A nanobody against a Thomasclavelia hemerythrin domain protein

A phenylalanine sits among charged side chains on a helical face of the hemerythrin HHE cation binding domain protein from Thomasclavelia. That face is our target, and our binder is a nanobody of 118 residues. None of these binders has been made or assayed; structures and outcomes alike are computed.

Target sequence: MTNNIIKDLEADHQKILAFVNELEQRLIEFMEANIFDYEQMKRDILFIREFADKEHHQREEKILFRYMIEYLGKVAENLVRHGMIVEHDLARLYVKQWDEALQRYHRNHLLIDKLTIISNGHAYCMLLRRHIEKEDTVVYPFAKKHLSEEIFAEMIKENQNY

Starting nanobody: QVQLQESGGGLVQAGGSLRLSCAASGTDVETASMGWYRQAPGKEREFVATINVADFITYADSVKGRFTISRDNAKNTVYLQMNSLKPEDTAVYYCAVWDSNLRGRRYWGQGTQVTVSS

Co-folded model of the target and the binder:
Amino acid sequence: MTNNIIKDLEADHQKILAFVNELEQRLIEFMEANIFDYEQMKRDILFIREFADKEHHQREEKILFRYMIEYLGKVAENLVRHGMIVEHDLARLYVKQWDEALQRYHRNHLLIDKLTIISNGHAYCMLLRRHIEKEDTVVYPFAKKHLSEEIFAEMIKENQNY
Amino acid sequence: QVQLQESGGGLVQAGGSLRLSCAASGTDVETASMGWYRQAPGKEREFVATINVADFITYADSVKGRFTISRDNAKNTVYLQMNSLKPEDTAVYYCAVWDSNLRGRRYWGQGTQVTVSS
């Protein structure tokens, strides 16, 4: 059976990792050379919220992770609910703190706000790299091995309506 | 040696359409963030449209619904389709590329003039 939802999610991971590489370089230039592009950082945050979170992480939570929790027992629940979903929420927190500091820095240019932008943006980058590696090498293989073809057919149908 | 060459500019009447092209060399448009910016005389260069490395597209509010950015990976080219043009769209349009493999620097083309007459 072709697993369209997991292949789609893996493809998203490649896009997110490429973005993370670009964001990290922007943060380095901000730190090193004080190069600050407010509009570009707004676009970075928009990409994270609309693609990395809405299209990717929430789709994982509402479809793949929900089916794993429902059908694969306590090992899956611990992996997903206490691992992966916690990391999604932490990523959301880093982005929120980054966005708030971005608005303050834009108005006031205070050094503490510059530090907060860089630290939360970089924390997001490091978290996403680790998170994606765990999903690609542990979580997705576990789901592929243990979820039945019938359950995957249900997920594919639900994913088409997402 | 990244090079960006814009083309497709010109004179057009209000309400008309133009398609700008940006042919790239020294970088791969498929794995880079690309954008269109414009600069009217005496004004700062302003953002028009971008397509990031993940194919996420963003438009300036002033052009939403009228302009469409796209890329053709086989031709290593980025396009800006401009419909329902207004005199306010008159500017030099610049293509830009941002690629983490280029140390995160943004590179610019030479620009192409778009003039919209009323």
């Amino acid at each position: 059976m072709t697993n369209n939802i997991i292949k789609d999610l893996e493809a998203d991971h490649q896009k997110i990792l490429a973005f993370v590489n670009e964001l990290e370089q922007r943060l380095i230039e901000f730190m090193e050379a004080n190069i600050f592009d407010y509009e570009q950082m707004k676009r970075d945050i928009l990409f994270i919220r609309e693609f990395a979170d809405k299209e990717h992480h929430q789709r994982e939570e509402k479809i793949l992770f929900r089916y794993m929790i429902e059908y694969l027992g306590k090992v899956a629940e611990n992996l997903v609910r206490h691992g992966m979903i916690v990391e999604h929420d932490l990523a959301r927190l880093y982005v929120k703190q980054w966005d708030e500091a971005l608005q303050r820095y834009h108005r006031n240019h205070l050094l503490i706000d510059k530090l907060t932008i860089i630290s939360n943006g970089h924390a997001y980058c490091m978290l996403l790299r680790r998170h994606i590696e765990k999903e690609d090498t542990v979580v997705y293989p576990f789901a592929k091995k243990h979820l039945s073809e019938e359950i995957f057919a249900e997920m594919i149908k639900e994913n088409q309506n997402y | 040696q990244v090079q960006l060459q814009e083309s497709g500019g010109g004179l057009v009447q209000a309400g008309g359409s133009l398609r700008l092209s940006c042919a790239a060399s020294g970088t791969d448009v498929e794995t880079a963030s690309m954008g269109w910016y414009r600069q009217a005389p005496g004004k700062e260069r302003e953002f028009v449209a971008t397509i990031n490395v993940a194919d996420f597209i963003t438009y300036a509010d002033s052009v939403k619904g009228r302009f469409t950015i796209s890329r053709d990976n086989a031709k290593n080219t980025v396009y800006l389709q401009m419909n329902s043009l207004k005199p306010e769209d008159t500017a030099v349009y610049y293509c830009a590329v941002w690629d983490s493999n280029l140390r995160g620097r943004r590179y610019w083309g030479q620009g192409t003039q778009v003039t919209v007459s009323s």

Numbering runs sequentially along each chain, with no antibody scheme. Our phenylalanine is target Phe47, distinct from the binder's own framework Phe47. Each design makes a change to the reference, meaning the best binder so far, and is judged against it.

1. Binder Asn52, in CDR2, rests against target Phe47. Can we make p.Asn52Leu without losing binding? No, predicted binding drops sharply. No reliable bound arrangement emerges, so there are no new contacts to inspect. Leucine might seem a natural partner for an aromatic ring, but the shape or hydrogen bonding of the amide may matter more here.

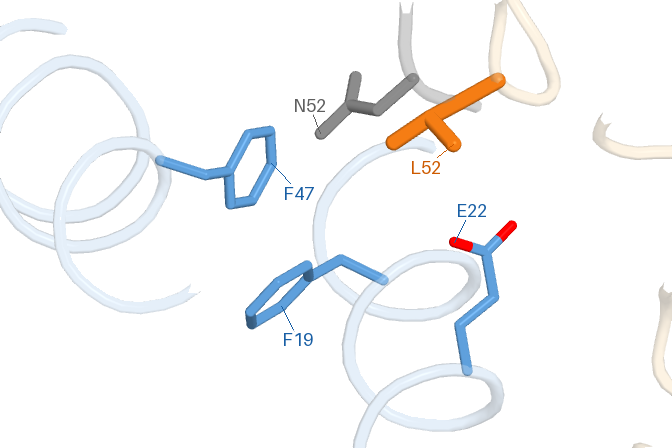
The change p.Asn52Leu near target Phe19, Glu22 and Phe47, with the old side chain gray, the new one orange and target residues blue. Here and below, any dashes link polar atoms that lie close in one sampled model; the text goes by what most predictions agree on, which may be fewer bonds.

2. Binder Arg106, in CDR3, forms a salt bridge with target Asp37. How does p.Arg106Leu affect affinity? It is predicted to lower it greatly. The nanobody can no longer be placed with confidence. Leucine cannot pair with a carboxylate, which suggests that the salt bridge helps anchor this loop.

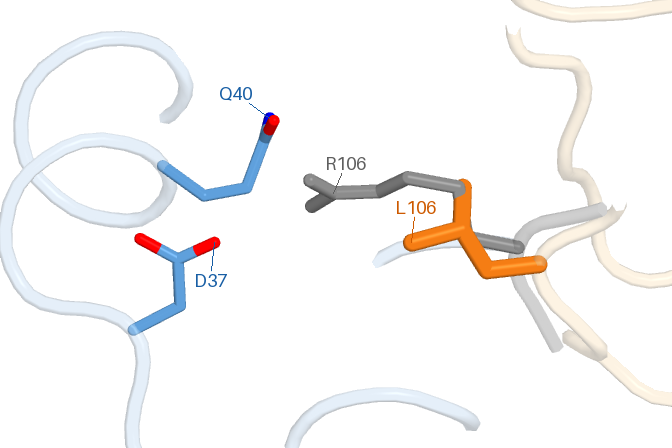
The change p.Arg106Leu, overlaid on the earlier pose, with target Asp37 and Gln40.

3. Binder Arg103, also in CDR3, pairs with target Glu32. Is complex formation favoured or disfavoured by p.Arg103Tyr? Strongly disfavoured, the prediction says, and no convincing complex appears. The change both removes a charge and introduces a rigid ring, so we cannot simply blame the missing salt bridge; the ring may be hard to accommodate.

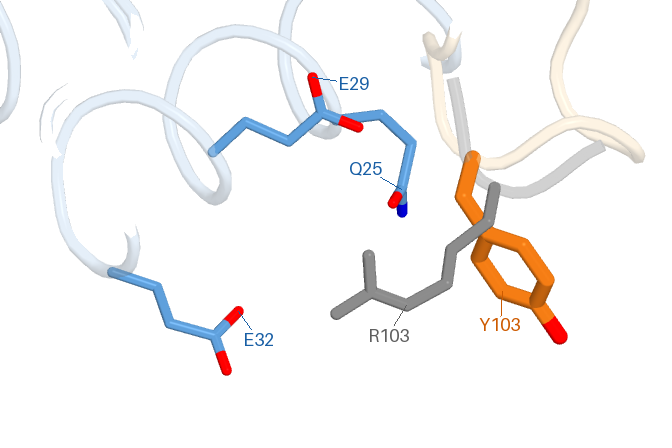
The change p.Arg103Tyr, overlaid on the earlier pose, with target Gln25, Glu29 and Glu32.

4. Binder Phe56, in CDR2, lies against target Leu46, Phe47 and Glu50. Would we expect p.Phe56His to raise or lower binding? Lower it, and by a wide predicted margin. The binding position becomes uncertain. Histidine keeps a ring, but a smaller, more polar one that probably covers the target's leucine and phenylalanine poorly.

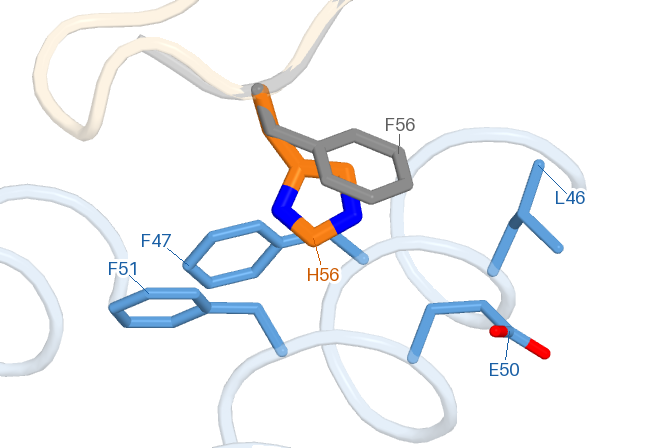
The change p.Phe56His, overlaid on the earlier pose, with target Leu46, Phe47, Glu50 and Phe51.

5. Return to binder Asn52, beside target Phe47. Could we order p.Asn52Asp without worrying about binding? No, computed binding falls steeply, with no dependable placement on the target. Aspartate has nearly the shape of asparagine, so the likely trouble is a negative charge beside an aromatic ring, or the loss of a hydrogen bond donor.

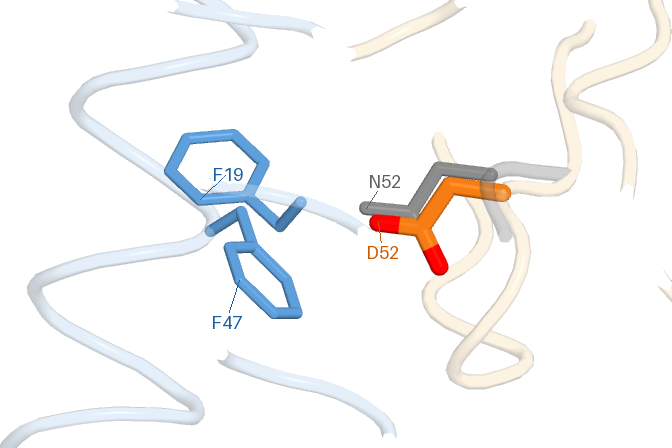
The change p.Asn52Asp, overlaid on the earlier pose, with target Phe19 and Phe47.

6. Binder Trp98, in CDR3, presses against target Glu22 and Arg26. What does p.Trp98Gln do to affinity? It raises predicted affinity substantially, and this design becomes the reference. Gln98 only grazes target Glu22, Arg26 and Gln40, but binder Arg103 gains a salt bridge to target Glu29, and binder Arg106 a hydrogen bond to target Gln40. A slimmer, polar side chain plausibly suits this charged surface and lets the loop settle.

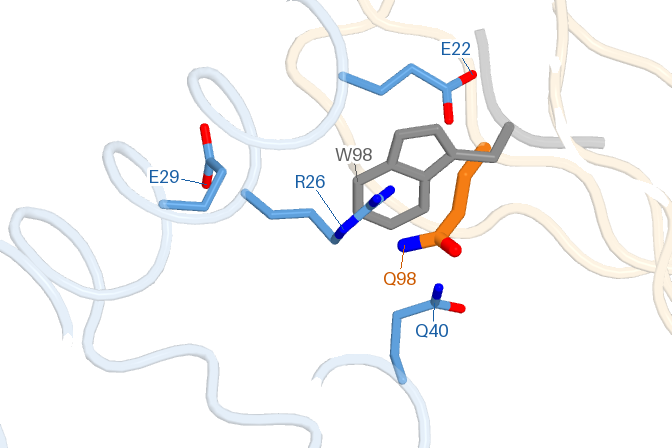
The change p.Trp98Gln with target Glu22, Arg26, Glu29 and Gln40.

7. In this reference, binder Arg105 of CDR3 forms a salt bridge with target Glu29. Does p.Arg105Tyr favour or disfavour the complex? It disfavours it, as modelled. Tyr105 meets target Ile35 instead, and the newly gained bonds from binder Arg103 and Arg106 disappear. The nonpolar contact apparently fails to repay the disturbed polar network.

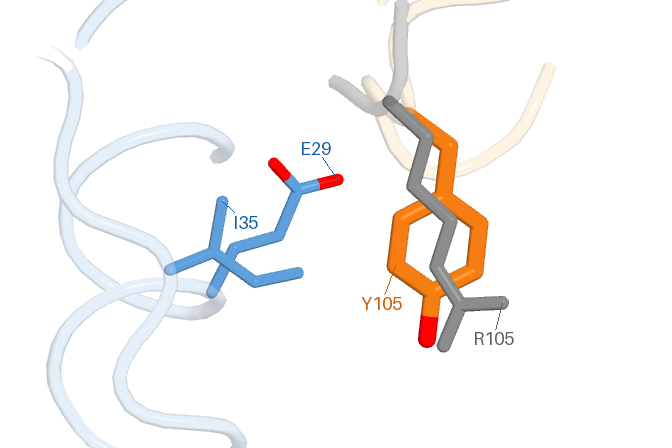
The change p.Arg105Tyr with target Glu29 and Ile35.

8. Binder Phe56 touches target Glu50 as well as Leu46 and Phe47. Should p.Phe56Lys raise or lower binding relative to the reference? The prediction is much lower binding, without a trustworthy bound structure. Lysine could in principle pair with the glutamate, but it probably cannot replace the ring's broad nonpolar surface.

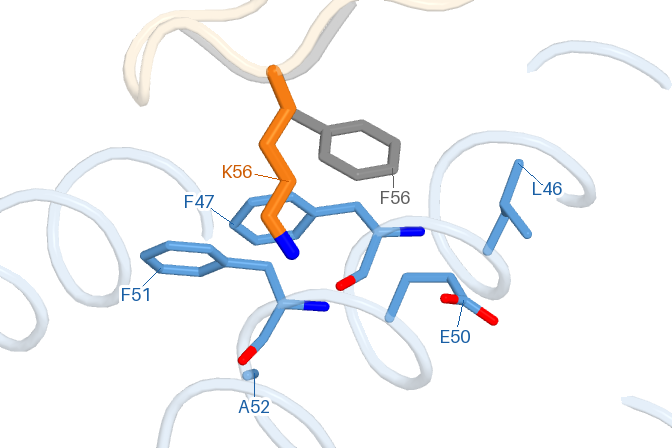
The change p.Phe56Lys, overlaid on the earlier pose, with target Leu46, Phe47, Glu50, Phe51 and Ala52.

9. Stay with binder Phe56 on that same patch. Can we make p.Phe56Arg and keep our binding? No, a large loss is expected, and the docking is again unresolved. Arginine offers a flat group capable of stacking, but it is charged. Together with histidine and lysine, it suggests that this position needs hydrophobic character.

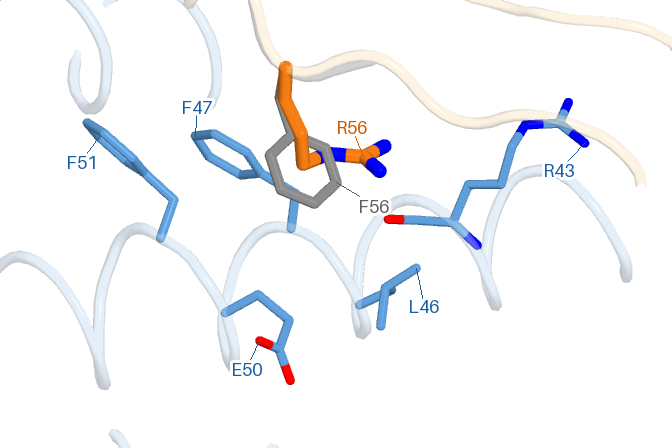
The change p.Phe56Arg, overlaid on the earlier pose, with target Arg43, Leu46, Phe47, Glu50 and Phe51.

10. Binder Arg103 now forms salt bridges with target Glu29 and Glu32. How does p.Arg103Gly alter affinity? Predicted affinity rises, and this design, which retains Gln98, becomes the reference. Gly103 merely brushes target Gln25, while binder Gln98 gains a hydrogen bond to target Arg26. Those salt bridges thus seem dispensable. Glycine may allow a loop shape that bulkier residues hinder, which would also fit the tyrosine result, though that design still has Trp98.

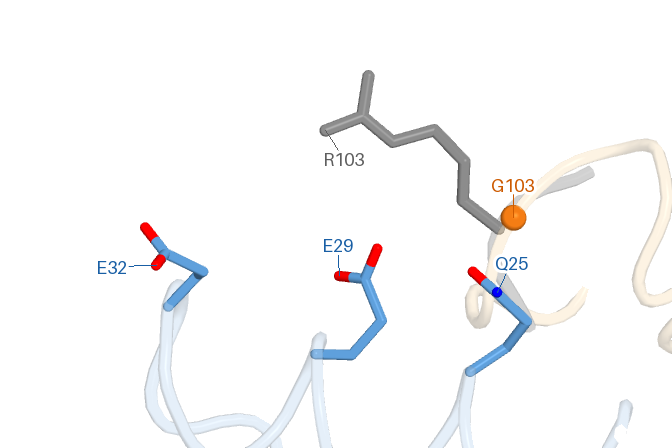
The change p.Arg103Gly with target Gln25, Glu29 and Glu32.

11. Binder Thr58, in CDR2, leans on target Arg43. Is complex formation helped or hindered by p.Thr58Ile? Neither; computed binding is about the same, and the reference keeps threonine. Ile58 holds the Arg43 contact and also reaches target Leu46. Either branched side chain seems to fit, and an added contact need not bring a gain.

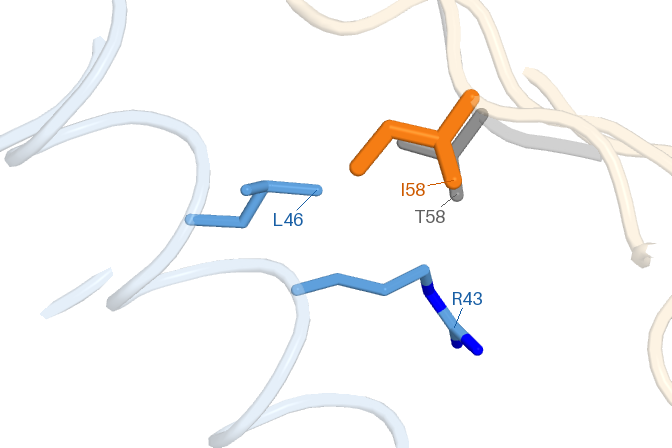
The change p.Thr58Ile with target Arg43 and Leu46.

12. Binder Asp28, in CDR1, has no lasting contact with the target. Would p.Asp28Pro strengthen or weaken binding? It is expected to leave binding roughly unchanged, so we do not carry it forward. Proline likewise makes no consistent contact, although binder Arg105 now rests against target Glu29. Lying outside the interface probably explains this tolerance.

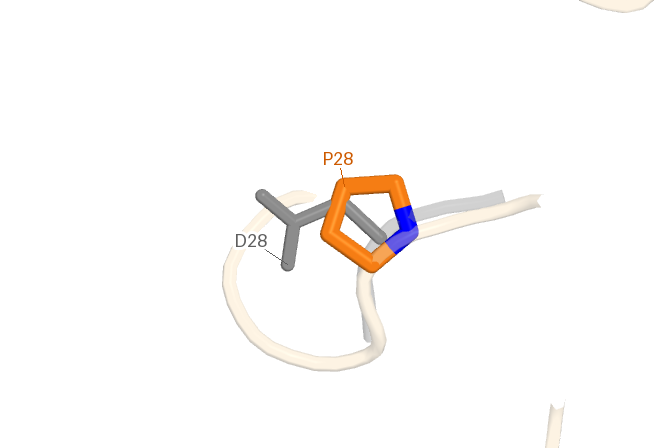
The change p.Asp28Pro, with no target residue near enough to draw.

13. In the current reference, binder Asn52 only skims target Phe19 and Phe47. Is p.Asn52Thr safe to order? No, modelled binding is far weaker. Thr52 still grazes target Phe47. Binder Val53, Ala54 and Gln98 gain contacts with target Lys15, Phe51 and Glu22 respectively, while binder Val53 and Ser100 both lose target Glu22. Branching close to the backbone may reshape CDR2 and shift its neighbours.

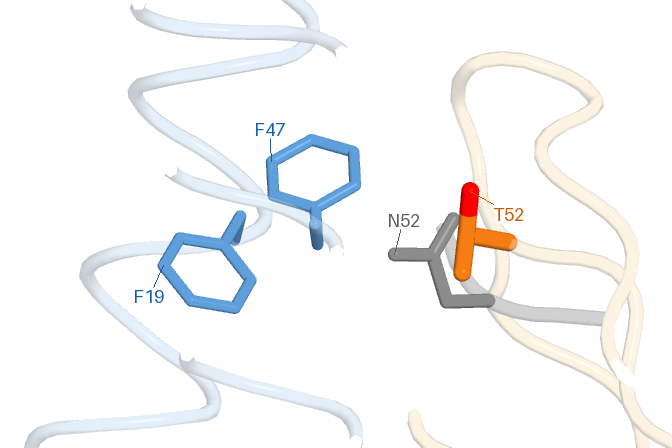
The change p.Asn52Thr with target Phe19 and Phe47.

14. Binder Gly104, in CDR3, lightly touches target Gln25, Arg26 and Glu29. What happens to affinity with p.Gly104Tyr? It is predicted to fall a long way. Tyr104 does lie against target Gln25 and Glu29, so the contacts do not explain the loss. Perhaps the loop needs a backbone conformation that glycine adopts easily.

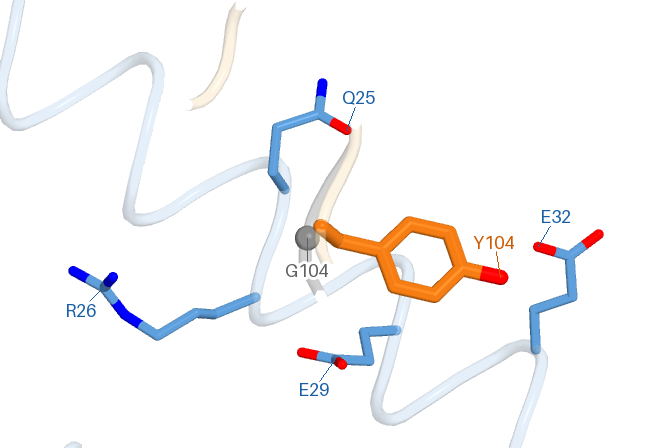
The change p.Gly104Tyr with target Gln25, Arg26, Glu29 and Glu32.

15. Binder Ser100, in CDR3, sits against target Asn21 and Glu22. Is the complex favoured or disfavoured by p.Ser100Asn? Disfavoured, by prediction. Asn100 stays against target Asn21 and hydrogen bonds to the backbone of target Ala18, while binder Asn52 settles onto target Phe47. Position 100 loses its Glu22 contact, however, which may cost more than these additions return.

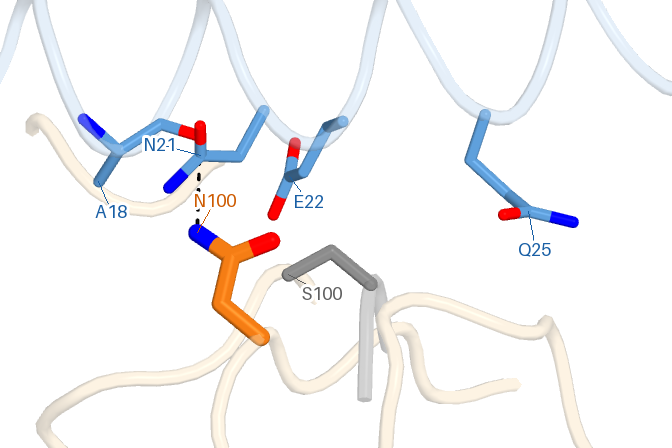
The change p.Ser100Asn with target Ala18, Asn21, Glu22 and Gln25.

16. Binder Ser33, in CDR1, hydrogen bonds to target Glu22 through both backbone and side chain. Should we expect more or less binding from p.Ser33Arg? Far less is predicted, and no credible bound orientation remains. Arginine can pair with glutamate, but it is probably too long for a spot where serine already reaches, and target Arg26 and Arg43 may repel it.

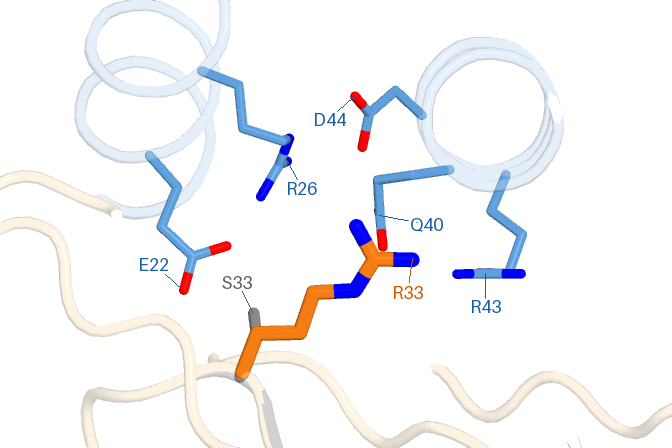
The change p.Ser33Arg, overlaid on the earlier pose, with target Glu22, Arg26, Gln40, Arg43 and Asp44.

17. Consider binder Asn52 again, in light contact with target Phe19 and Phe47. Can we introduce p.Asn52Phe without sacrificing binding? No, computed binding drops heavily. Phe52 packs against target Phe19, Arg43 and Phe47, and binder Ala54, Gln98 and Ser100 pick up target Phe51, Glu22 and Ala18 respectively. Yet binder Val53 and Ser100 lose target Glu22, just as with threonine. All four replacements suggest that asparagine helps position its loop.

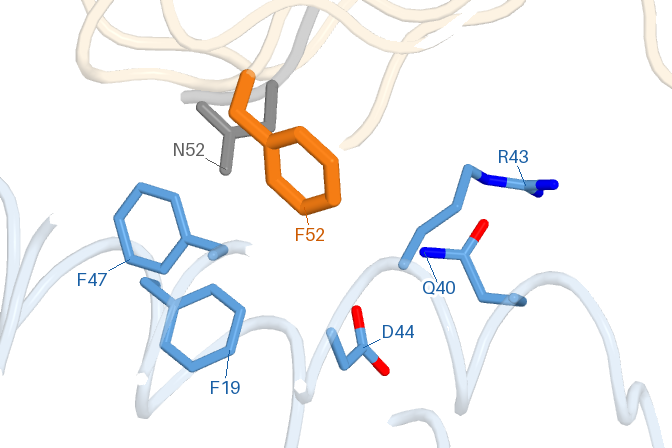
The change p.Asn52Phe with target Phe19, Gln40, Arg43, Asp44 and Phe47.

The best overall is design 10, carrying p.Trp98Gln and p.Arg103Gly. It is predicted to bind far better than the starting nanobody, with moderate confidence in its modelled interface.

Final sequence: QVQLQESGGGLVQAGGSLRLSCAASGTDVETASMGWYRQAPGKEREFVATINVADFITYADSVKGRFTISRDNAKNTVYLQMNSLKPEDTAVYYCAVQDSNLGGRRYWGQGTQVTVSS

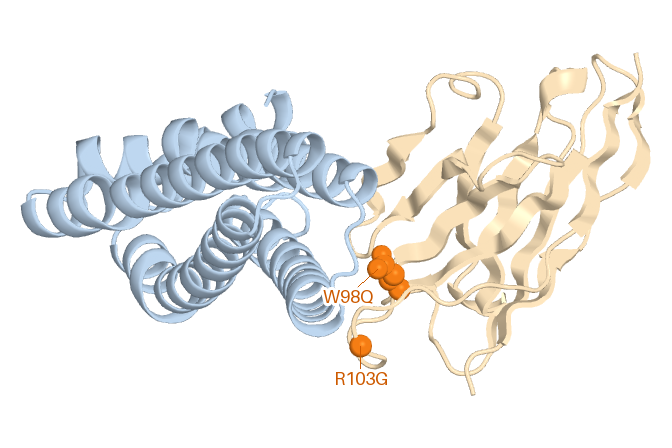
The whole final complex, with the target pale blue, the binder pale orange and the changed residues Gln98 and Gly103 as orange spheres.

So what does this target want? In CDR2, the predictions favour a hydrophobic ring at binder position 56, over target Leu46 and Phe47, and asparagine at 52 despite its faint contacts. Binder Val53 and Ala54 cover the neighbouring surface, and framework Tyr37 and Phe47 meet target Arg43, though none of these four is varied here. Binder position 58 accepts threonine or isoleucine.

Around target Glu22, the predictions favour small hydroxyl side chains, binder Ser33 and Ser100. Elsewhere in CDR3 they favour polar Gln98 facing target Arg26, glycines at 103 and 104, arginine at 105, and Arg106 reaching target Asp37 and Gln40, even with target Arg43 close by. They argue against polar or positively charged residues at binder position 56, added bulk at 33, 100, 103 or 104, and trading the arginines at 105 and 106 for hydrophobic side chains.